# A helical minibinder on the surface of dienelactone hydrolase

The surface this binder covers on its target, a dienelactone hydrolase from Paracoccaceae, is built from several helices and the loops between them. Aromatic side chains cluster on one side, a glycine and a proline lie near the middle, and acidic residues and arginines border the patch. The binder is a helical miniprotein of 93 residues.

Target sequence: MAHILLFHSVLGLRPVEHGLADKWRAAGHKVTLPDLFDGRTAETYDDGFAILRDITLDEVSARALKGAGEVPTDSVLAGVSMGAGMASRAWETLPEAKGILFLAGPAPWVSHAAGTPVQMHAAKPEPFDEESVFEDWEADNPGARLDVFRYEDVGHYFLDESLPDYGAEADRLCRERCLAFLSAL

Starting binder sequence: MSEEEIKKKIDEIFKAVDELHEEFKDKNPELTRAKLMFGIVKILQAAVLGKNAEKRAKDFKERNLRLAKSEELKKAIEELMDKLIELVKEIQK

Folding the sequences together gives this model.
């Protein structure tokens, strides 16, 4: 059993995040899922970034750090895209974090990453980043126990069945891998 | 640089993305607002943590210049990306 702090994507807190959390709860984990956008959601990237601009990146980050202060110090940190970045930000303040799940893209390493189990899941090709970004990120790993999973023929938010990004096989496999990761901690 | 100054410069960059998108959205569909914004947000998150953000910003600039189909768009991208690179440098000072 782990306590997971899960951060949502730039589209806001939507059914896909609730579905992830519900699946992990059904497996016996506790999930904290902060709403960084105060109930606002988007159905397009443009609208999601408009929400982020209105709230500001600084305020969203402050909300993520508040969530980090309200969970056990050995929690698992997880996030989807923008939320992976917020998980990395929270990880900076939680050197005892048990594990990290970066969904839909990598996020910056922290200085105390050595020894921490980490999974990163992303589309290949990623529509928004060159492959060299992933190569450089993997080379920059400061000693985390990293597993990288890439998924072909899907878009950026491949877990979200409400989007054209969605890939059913990638979704299934990603969720299986996340559960196995959480069980092995 | 103060927290307020950083916030103001981030706002200026986001506004510049919106202006670039509105001016060029019909002329260069491969260069979308989302593609710019995902990259910029990730670079800014990296800059706060002191992680290769300047290199990533320069690489991002080069990628977006390759996607530009006109000299007018290349100039607009160059101006936007130079603002981002300068902000990254200031954050990491």
């Amino acid at each position: 059993m782990a306590h997971i702090l899960l951060f949502h994507s730039v589209l806001g807190l939507r059914p896909v995040e609730h579905g992830l959390a519900d699946k992990w709860r059904a497996a016996g984990h506790k999930v904290t899922l902060p709403d960084l956008f105060d109930g606002r959601t988007a159905e397009t990237y443009d609208d999601g970034f408009a929400i982020l601009r209105d709230i500001t990146l600084d305020e969203v980050s402050a909300r993520a750090l508040k969530g980090a202060g309200e969970v056990p110090t050995d929690s698992v940190l997880a996030g989807v895209s923008m939320g992976a970045g917020m998980a990395s930000r929270a990880w900076e303040t939680l050197p005892e974090a048990k594990g990290i799940l970066f969904l839909a893209g990598p996020a910056p390493w922290v200085s105390h990453a050595a020894g921490t189990p980490v999974q990163m899941h992303a589309a290949k090709p990623e529509p928004f980043d060159e492959e060299s970004v992933f190569e450089d990120w993997e080379a920059d790993n400061p000693g985390a126990r990293l597993d990288v999973f890439r998924y072909e023929d899907v878009g950026h938010y491949f877990l979200d069945e409400s989007l054209p990004d969605y890939g059913a096989e990638a979704d299934r496999l990603c969720r299986e891998r996340c559960l196995a990761f959480l069980s092995a901690l | 640089m103060s927290e307020e100054e950083i916030k103001k410069k981030i706002d200026e960059i986001f506004k510049a993305v919106d202006e670039l998108h509105e001016e060029f959205k019909d002329k260069n569909p491969e260069l979308t607002r989302a593609k710019l914004m995902f990259g910029i947000v990730k670079i800014l998150q990296a800059a706060v943590l002191g992680k290769n953000a300047e290199k990533r910003a320069k690489d991002f600039k080069e990628r977006n210049l390759r996607l530009a189909k006109s000299e007018e768009l290349k100039k607009a991208i160059e101006e936007l990306m130079d603002k981002l690179i300068e902000l990254v440098k200031e954050i990491q000072k």

The binder's second helix runs across the target's Phe49, Phe128, Gly85 and Pro108. Its first helix reaches target Arg53, and its third faces target Asp129, Glu130 and Asp136. Every structure and binding effect described here comes from computation rather than measurement. Each variant is compared with the parent sequence, the best design up to that point, and all mutations are in the binder.

## The middle of the second helix

The first variant, Q45S, shortens a glutamine that rests against target Gly85. Computed binding goes down, and the parent sequence stays. The serine touches target Pro108 instead, while binder Leu44 and Val48 lose their packing on target Leu57 and Arg89. Glycine has no side chain to meet a partner halfway, so serine is probably too short to cover this spot.

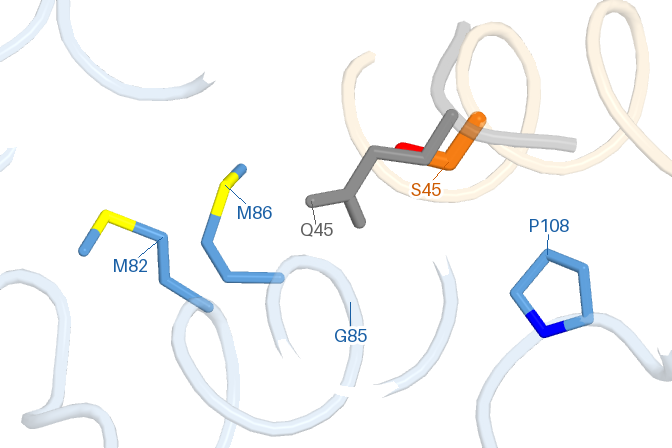
Q45S is shown near target Met82, Gly85, Met86 and Pro108, with the old side chain gray, the new one orange and the target's residues blue. In every panel, a dashed line is a polar contact in that particular model; the description keeps to bonds found in a majority of the models.

The next variant places three arginines: E3R at a position with no steady target contact, Q45R over target Gly85, and K51R where the lysine packs on target Val110. It is predicted to bind much more weakly and is discarded. Binder Arg45 still reaches Gly85, but Arg3 and Arg51 find no lasting partner, and the packing of binder Leu44 and Val48 is again lost. A positive charge may be costly so near target Arg89, although the three mutations cannot be judged separately.

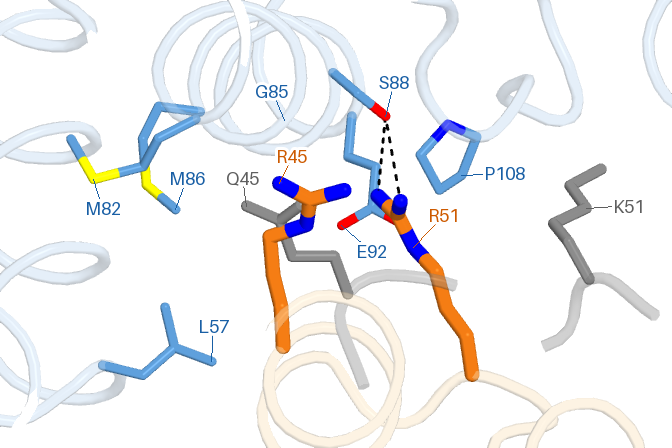
Q45R and K51R are shown with target Leu57, Gly85, Met86, Glu92 and Pro108.

## The aromatic cluster

M37F replaces a methionine lying against target Phe49. Computed binding is essentially unchanged, so the methionine stays. The new ring packs on the same Phe49 and reaches nothing else, which suggests that aromatic character adds little to an existing nonpolar contact here.

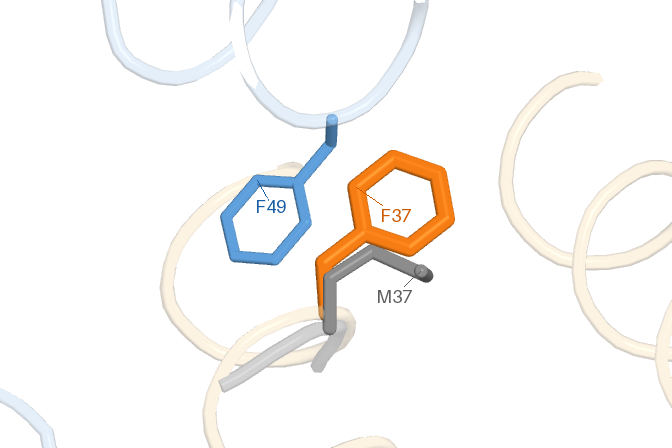
M37F is shown beside target Phe49.

Binder Phe38 nestles among target Tyr45, Phe49, Phe128 and His156. The mutation F38T is predicted to weaken binding and is not kept. Threonine retains only the contact with Phe128. Lost packing may contribute, as may threonine's shape: it branches at the beta carbon, close to the backbone, which tends to fit poorly in a helix.

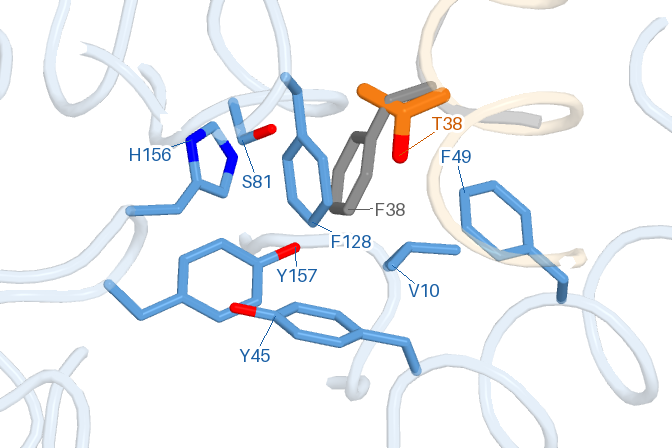
F38T is shown among target Tyr45, Phe49, Phe128 and His156.

## The proline loop and the glycine patch

In the loop after the binder's second helix, K51S removes a lysine that leans on target Val110. The predicted effect is positive, and this variant becomes the parent sequence. The serine only grazes target Pro108 and Trp109. Farther away, binder Asp11 gains a salt bridge with target Arg53, and binder Lys15 packs against that arginine despite their like charges. A compact residue may let the binder settle more comfortably, but the local contacts do not explain the gain.

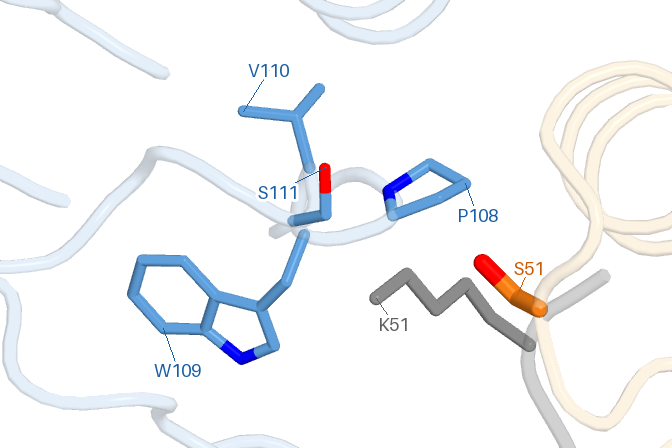
K51S is shown alongside target Pro108, Trp109 and Val110.

Q45E and L49F come together. In the parent sequence, Gln45 covers target Gly85 and hydrogen-bonds to the backbone of target Met82, while Leu49 packs on target Ser88, Arg89, Glu92 and Pro108. Computed binding goes down sharply, and neither mutation is retained. The glutamate gives up both of the glutamine's contacts and touches Pro108, and the phenylalanine loses Ser88. A partly buried carboxylate or an oversized ring could each be responsible.

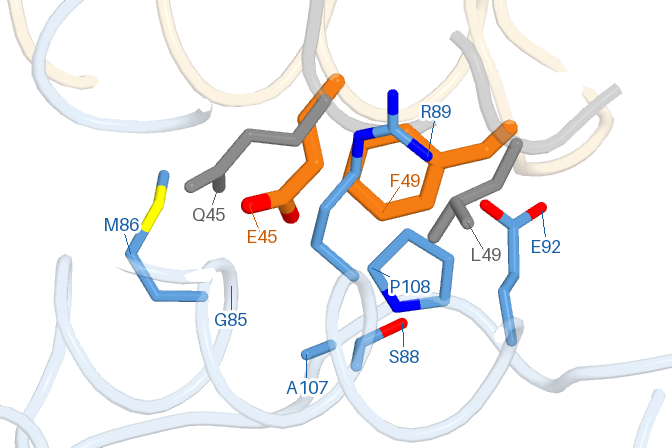
Q45E and L49F are shown with target Gly85, Ser88, Arg89, Glu92 and Pro108.

Another pair is K15Q, at the lysine beside target Arg53, and Q45L, at the glutamine that meets target Gly85 and Met82. This variant is a better predicted binder, and both mutations carry forward. Binder Gln15 keeps the packing on Arg53 without the charge repulsion. Binder Leu45 spreads over target Gly85, Met86 and Arg89, and binder Ser51 gains a hydrogen bond to the backbone of target Trp109. Leucine plausibly suits this patch because it covers it without burying a polar group, though the relief of repulsion may share the credit.

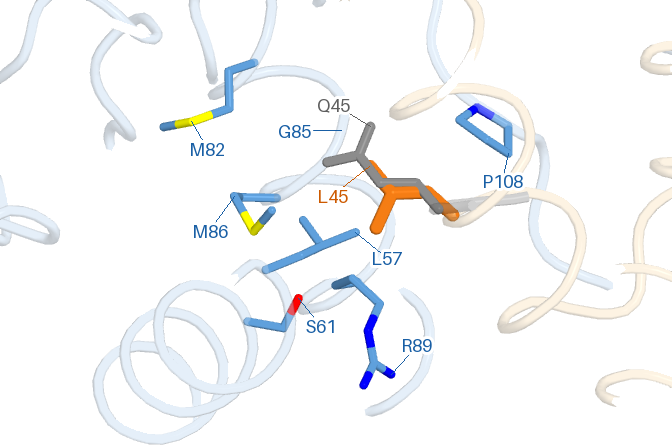
Q45L is shown against target Gly85, Met86 and Arg89.

## Around the target's Arg53 and Phe49

D11E lengthens the binder aspartate that forms a salt bridge with target Arg53. Predicted binding holds steady, and the parent sequence is kept. Glutamate makes the same bridge, probably because the flexible arginine can meet an acid of either length.

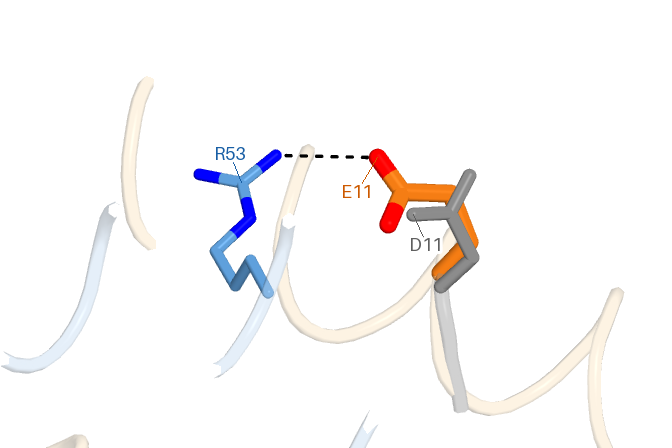
D11E is shown with target Arg53.

F38I puts an aliphatic side chain in place of the ring that contacts target Tyr45, Phe49, Phe128 and His156. The predicted effect is strongly negative, so Phe38 remains. Isoleucine keeps Phe49 and Phe128 but loses the other partners. Farther along the helix, binder Leu44 parts from target Leu57, and binder Val48 and Leu49 from target Arg89. Isoleucine is beta-branched like threonine, and bulk near the backbone may disturb how the whole helix sits.

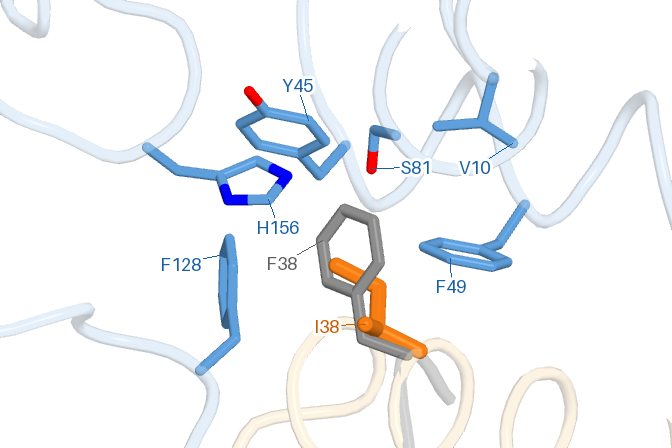
F38I is shown among target Tyr45, Phe49, Phe128 and His156.

R33H alters an arginine that packs on target Asp46 and forms a salt bridge with it, and the accompanying M37L alters the methionine on target Phe49. The result is a poorer predicted binder, which is set aside. Histidine offers Asp46 a hydrogen bond in place of the salt bridge, leucine still touches Phe49, and binder Ser51 loses its bond to target Trp109. Giving up the ion pair with little in return may be the cost, but M37L could also contribute.

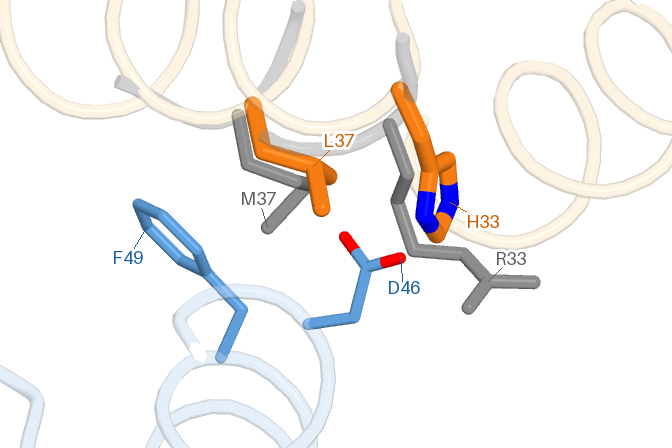
R33H and M37L are shown with target Asp46 and Phe49.

One variant combines F38A in the target's aromatic cluster, V48I at the valine touching target Arg89, and R63G at the arginine lying on target Glu130. Computed binding hardly moves, and the parent sequence stands. Alanine still meets target Phe49 and Phe128, isoleucine stays on Arg89, and glycine makes only faint contact with Glu130. Unless the other mutations mask a loss, position 38 does not need a large ring. That points to branching, more than reduced size, as the trouble with threonine and isoleucine there.

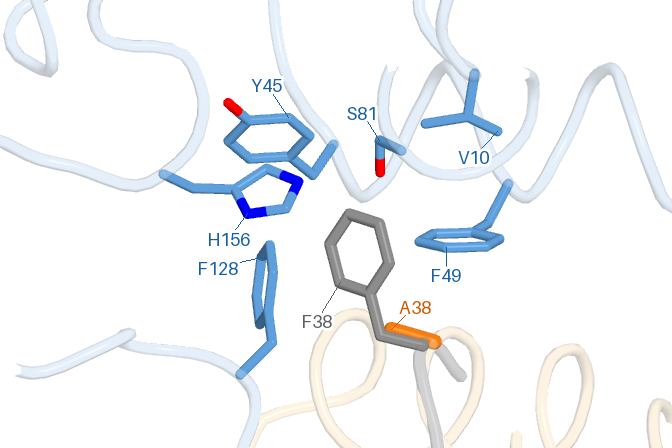
F38A is shown among target Tyr45, Phe49, Phe128 and His156.

A34S adds a hydroxyl to a binder alanine that packs on target Phe128. It is predicted to weaken binding, and the alanine is retained. Serine leaves Phe128, packs on target Tyr45 and hydrogen-bonds to target Asp46 through both backbone and side chain. These bonds apparently do not repay the cost of taking a hydroxyl out of water and placing it among aromatic rings.

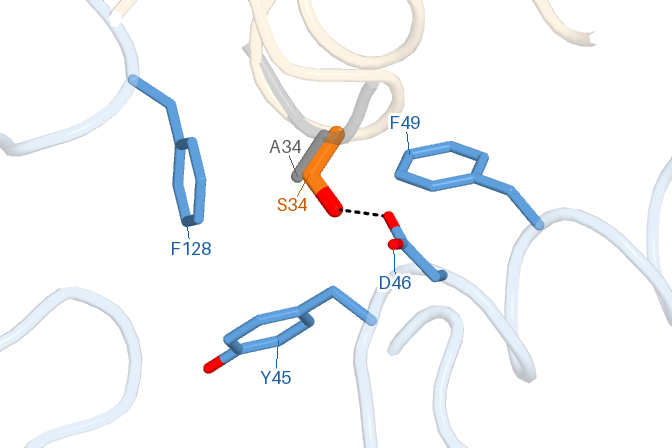
A34S is shown with target Tyr45, Asp46, Phe49 and Phe128.

## The polar rim and its neighbors

D11E returns at the salt bridge with target Arg53, now joined by S51N at the serine bonded to the backbone of target Trp109. The predicted effect is neutral, and neither is adopted. Both interactions survive, and the asparagine also packs on target Pro108. Either small polar side chain seems able to serve at position 51.

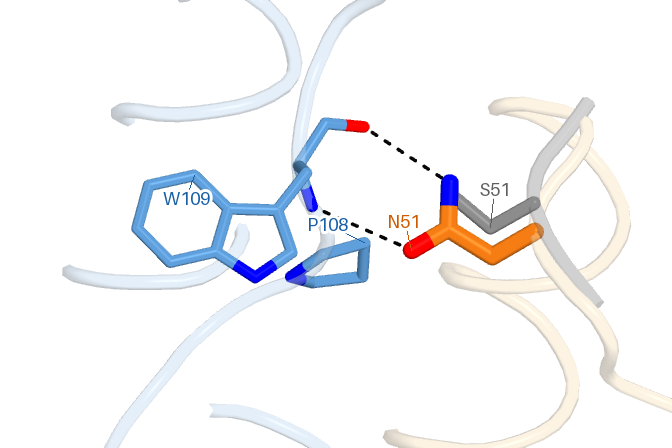
S51N is shown beside target Pro108 and Trp109.

Three mutations then span the second helix. R33Y replaces the arginine paired with target Asp46, F38Q the ring in the target's aromatic cluster, and V48Q the valine on target Arg89. Together they are predicted to strengthen binding, and the variant becomes the parent sequence.

Binder Tyr33 packs on both Asp46 and target Phe49, and its backbone hydrogen-bonds to Asp46. Binder Gln38 keeps contact with target Phe49 and Phe128 while hydrogen-bonding to target Asp129, and binder Gln48 hydrogen-bonds to Arg89. Glutamine has no beta branch and ends in a polar group, which may suit a site where aromatic rings adjoin an acid. No single mutation can be credited with the gain.

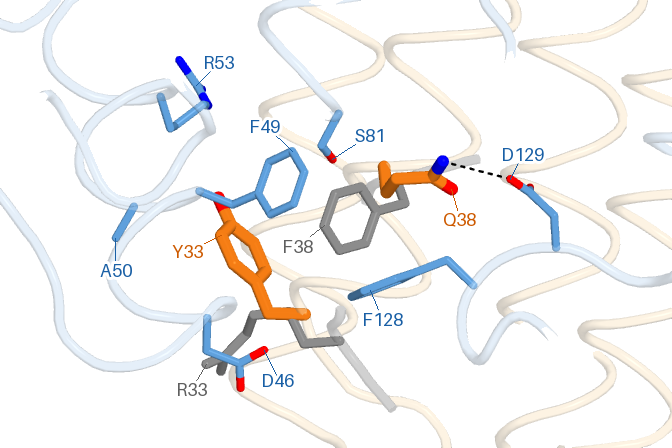
R33Y and F38Q are shown with target Asp46, Phe49, Phe128 and Asp129.

K35N and N52E change a lysine resting on target Phe128 and an asparagine hydrogen-bonded to target Asp140. Computed binding stays about level, so the parent sequence is unchanged. Binder Asn35 still packs on Phe128, whereas Glu52 only brushes Asp140, as might be expected of two acids. Binder Gln38 loses its bond to target Asp129, but binder Lys42 gains a salt bridge there. Such exchanges may roughly cancel.

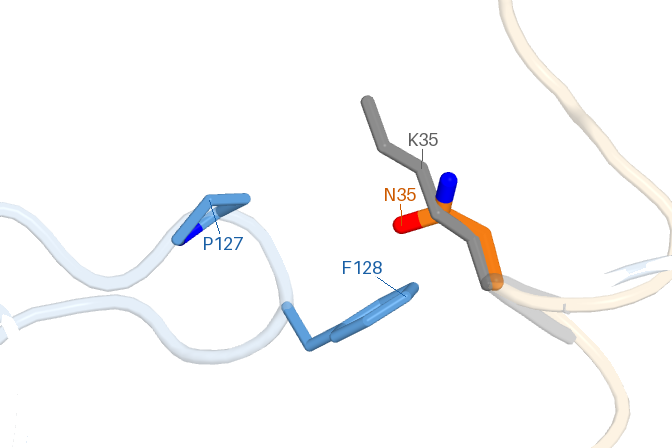
K35N is shown next to target Pro127 and Phe128.

Another variant combines K35R, at the lysine on target Phe128, with K42E and Q48L, whose original side chains hydrogen-bond to the backbone of target Pro106 and to target Arg89, respectively. It is predicted to bind about as tightly as the parent sequence and is not carried forward. Binder Arg35 keeps Phe128 and adds a bond to the backbone of target Pro127. Binder Glu42 and Leu48 lose their hydrogen bonds and make only glancing contacts. Either those bonds are worth little or the new one compensates.

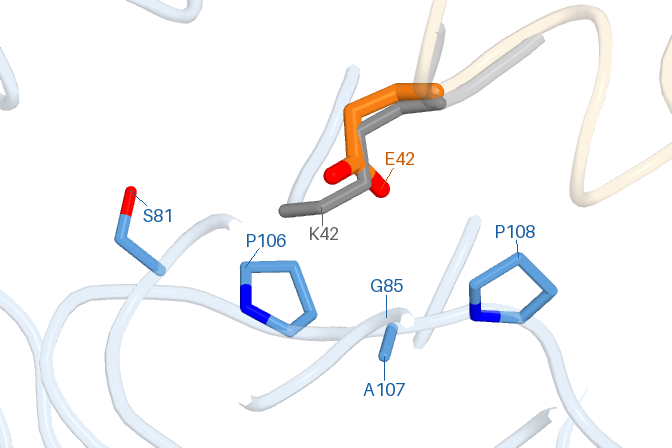
K42E is shown near target Ser81, Pro106, Ala107 and Pro108.

Y33R restores arginine where tyrosine packs on target Asp46 and Phe49, while D59S removes a binder aspartate close to the like-charged target Asp136. This variant is a far poorer predicted binder and is rejected. The arginine touches Asp46 without recovering its earlier salt bridge, and both the Phe49 contact and the backbone hydrogen bond disappear. The serine has no steady target partner, and binder Lys55 stops packing on Asp136. Since removing a repulsion would ordinarily help, the lost tyrosine is the likelier cause, although D59S is not tested alone.

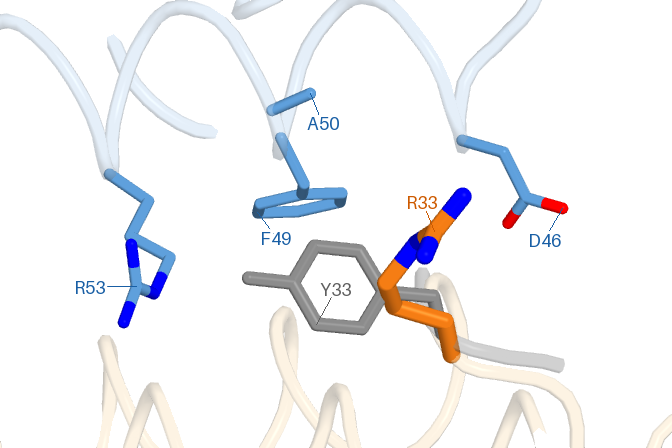
Y33R is shown with target Asp46, Phe49, Ala50 and Arg53.

## The assembled interface

The best design overall carries K15Q, R33Y, F38Q, Q45L, V48Q and K51S. It is predicted to bind much more tightly than the starting design, and its interface is modelled with confidence.

Final binder sequence: MSEEEIKKKIDEIFQAVDELHEEFKDKNPELTYAKLMQGIVKILLAAQLGSNAEKRAKDFKERNLRLAKSEELKKAIEELMDKLIELVKEIQK

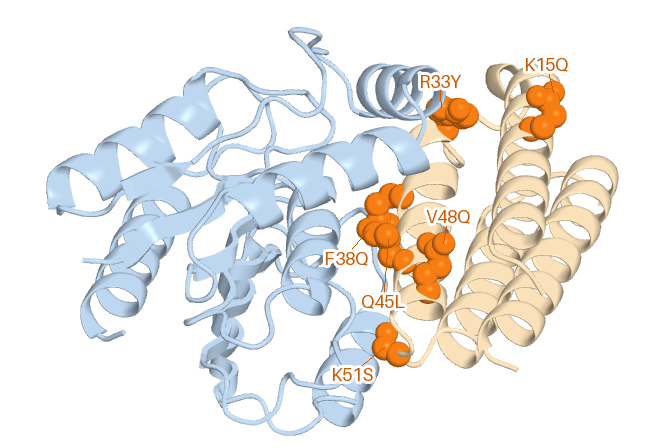
The final complex is shown with the target in pale blue, the binder in pale orange and the side chains that differ from the start as orange spheres.

## What this target wants

The predictions favor a binder whose second helix carries the interface. At the target's aromatic cluster, they favor tyrosine at binder position 33, alanine at 34, and methionine or phenylalanine at 37. Position 38 accommodates glutamine, phenylalanine and apparently alanine. Over target Gly85, leucine at 45 is the favored choice, with binder Leu49 beside it spanning target Ser88, Arg89, Glu92 and Pro108. The preferences at 33 and 45, and for glutamine at 38, rest largely on mutations made in combination.

The rim appears more forgiving. The predictions favor a small polar residue at binder position 51 and a neutral one at 15 beside target Arg53. They accept either acid at 11 and some variation at 35, 42, 48 and 52.

The choices to avoid, on this computed evidence, are threonine or isoleucine at binder position 38, serine at 34 or 45, and probably a charged side chain at 45. An added hydrogen bond does not by itself improve predicted binding; polar groups seem most useful where they leave the nonpolar packing intact.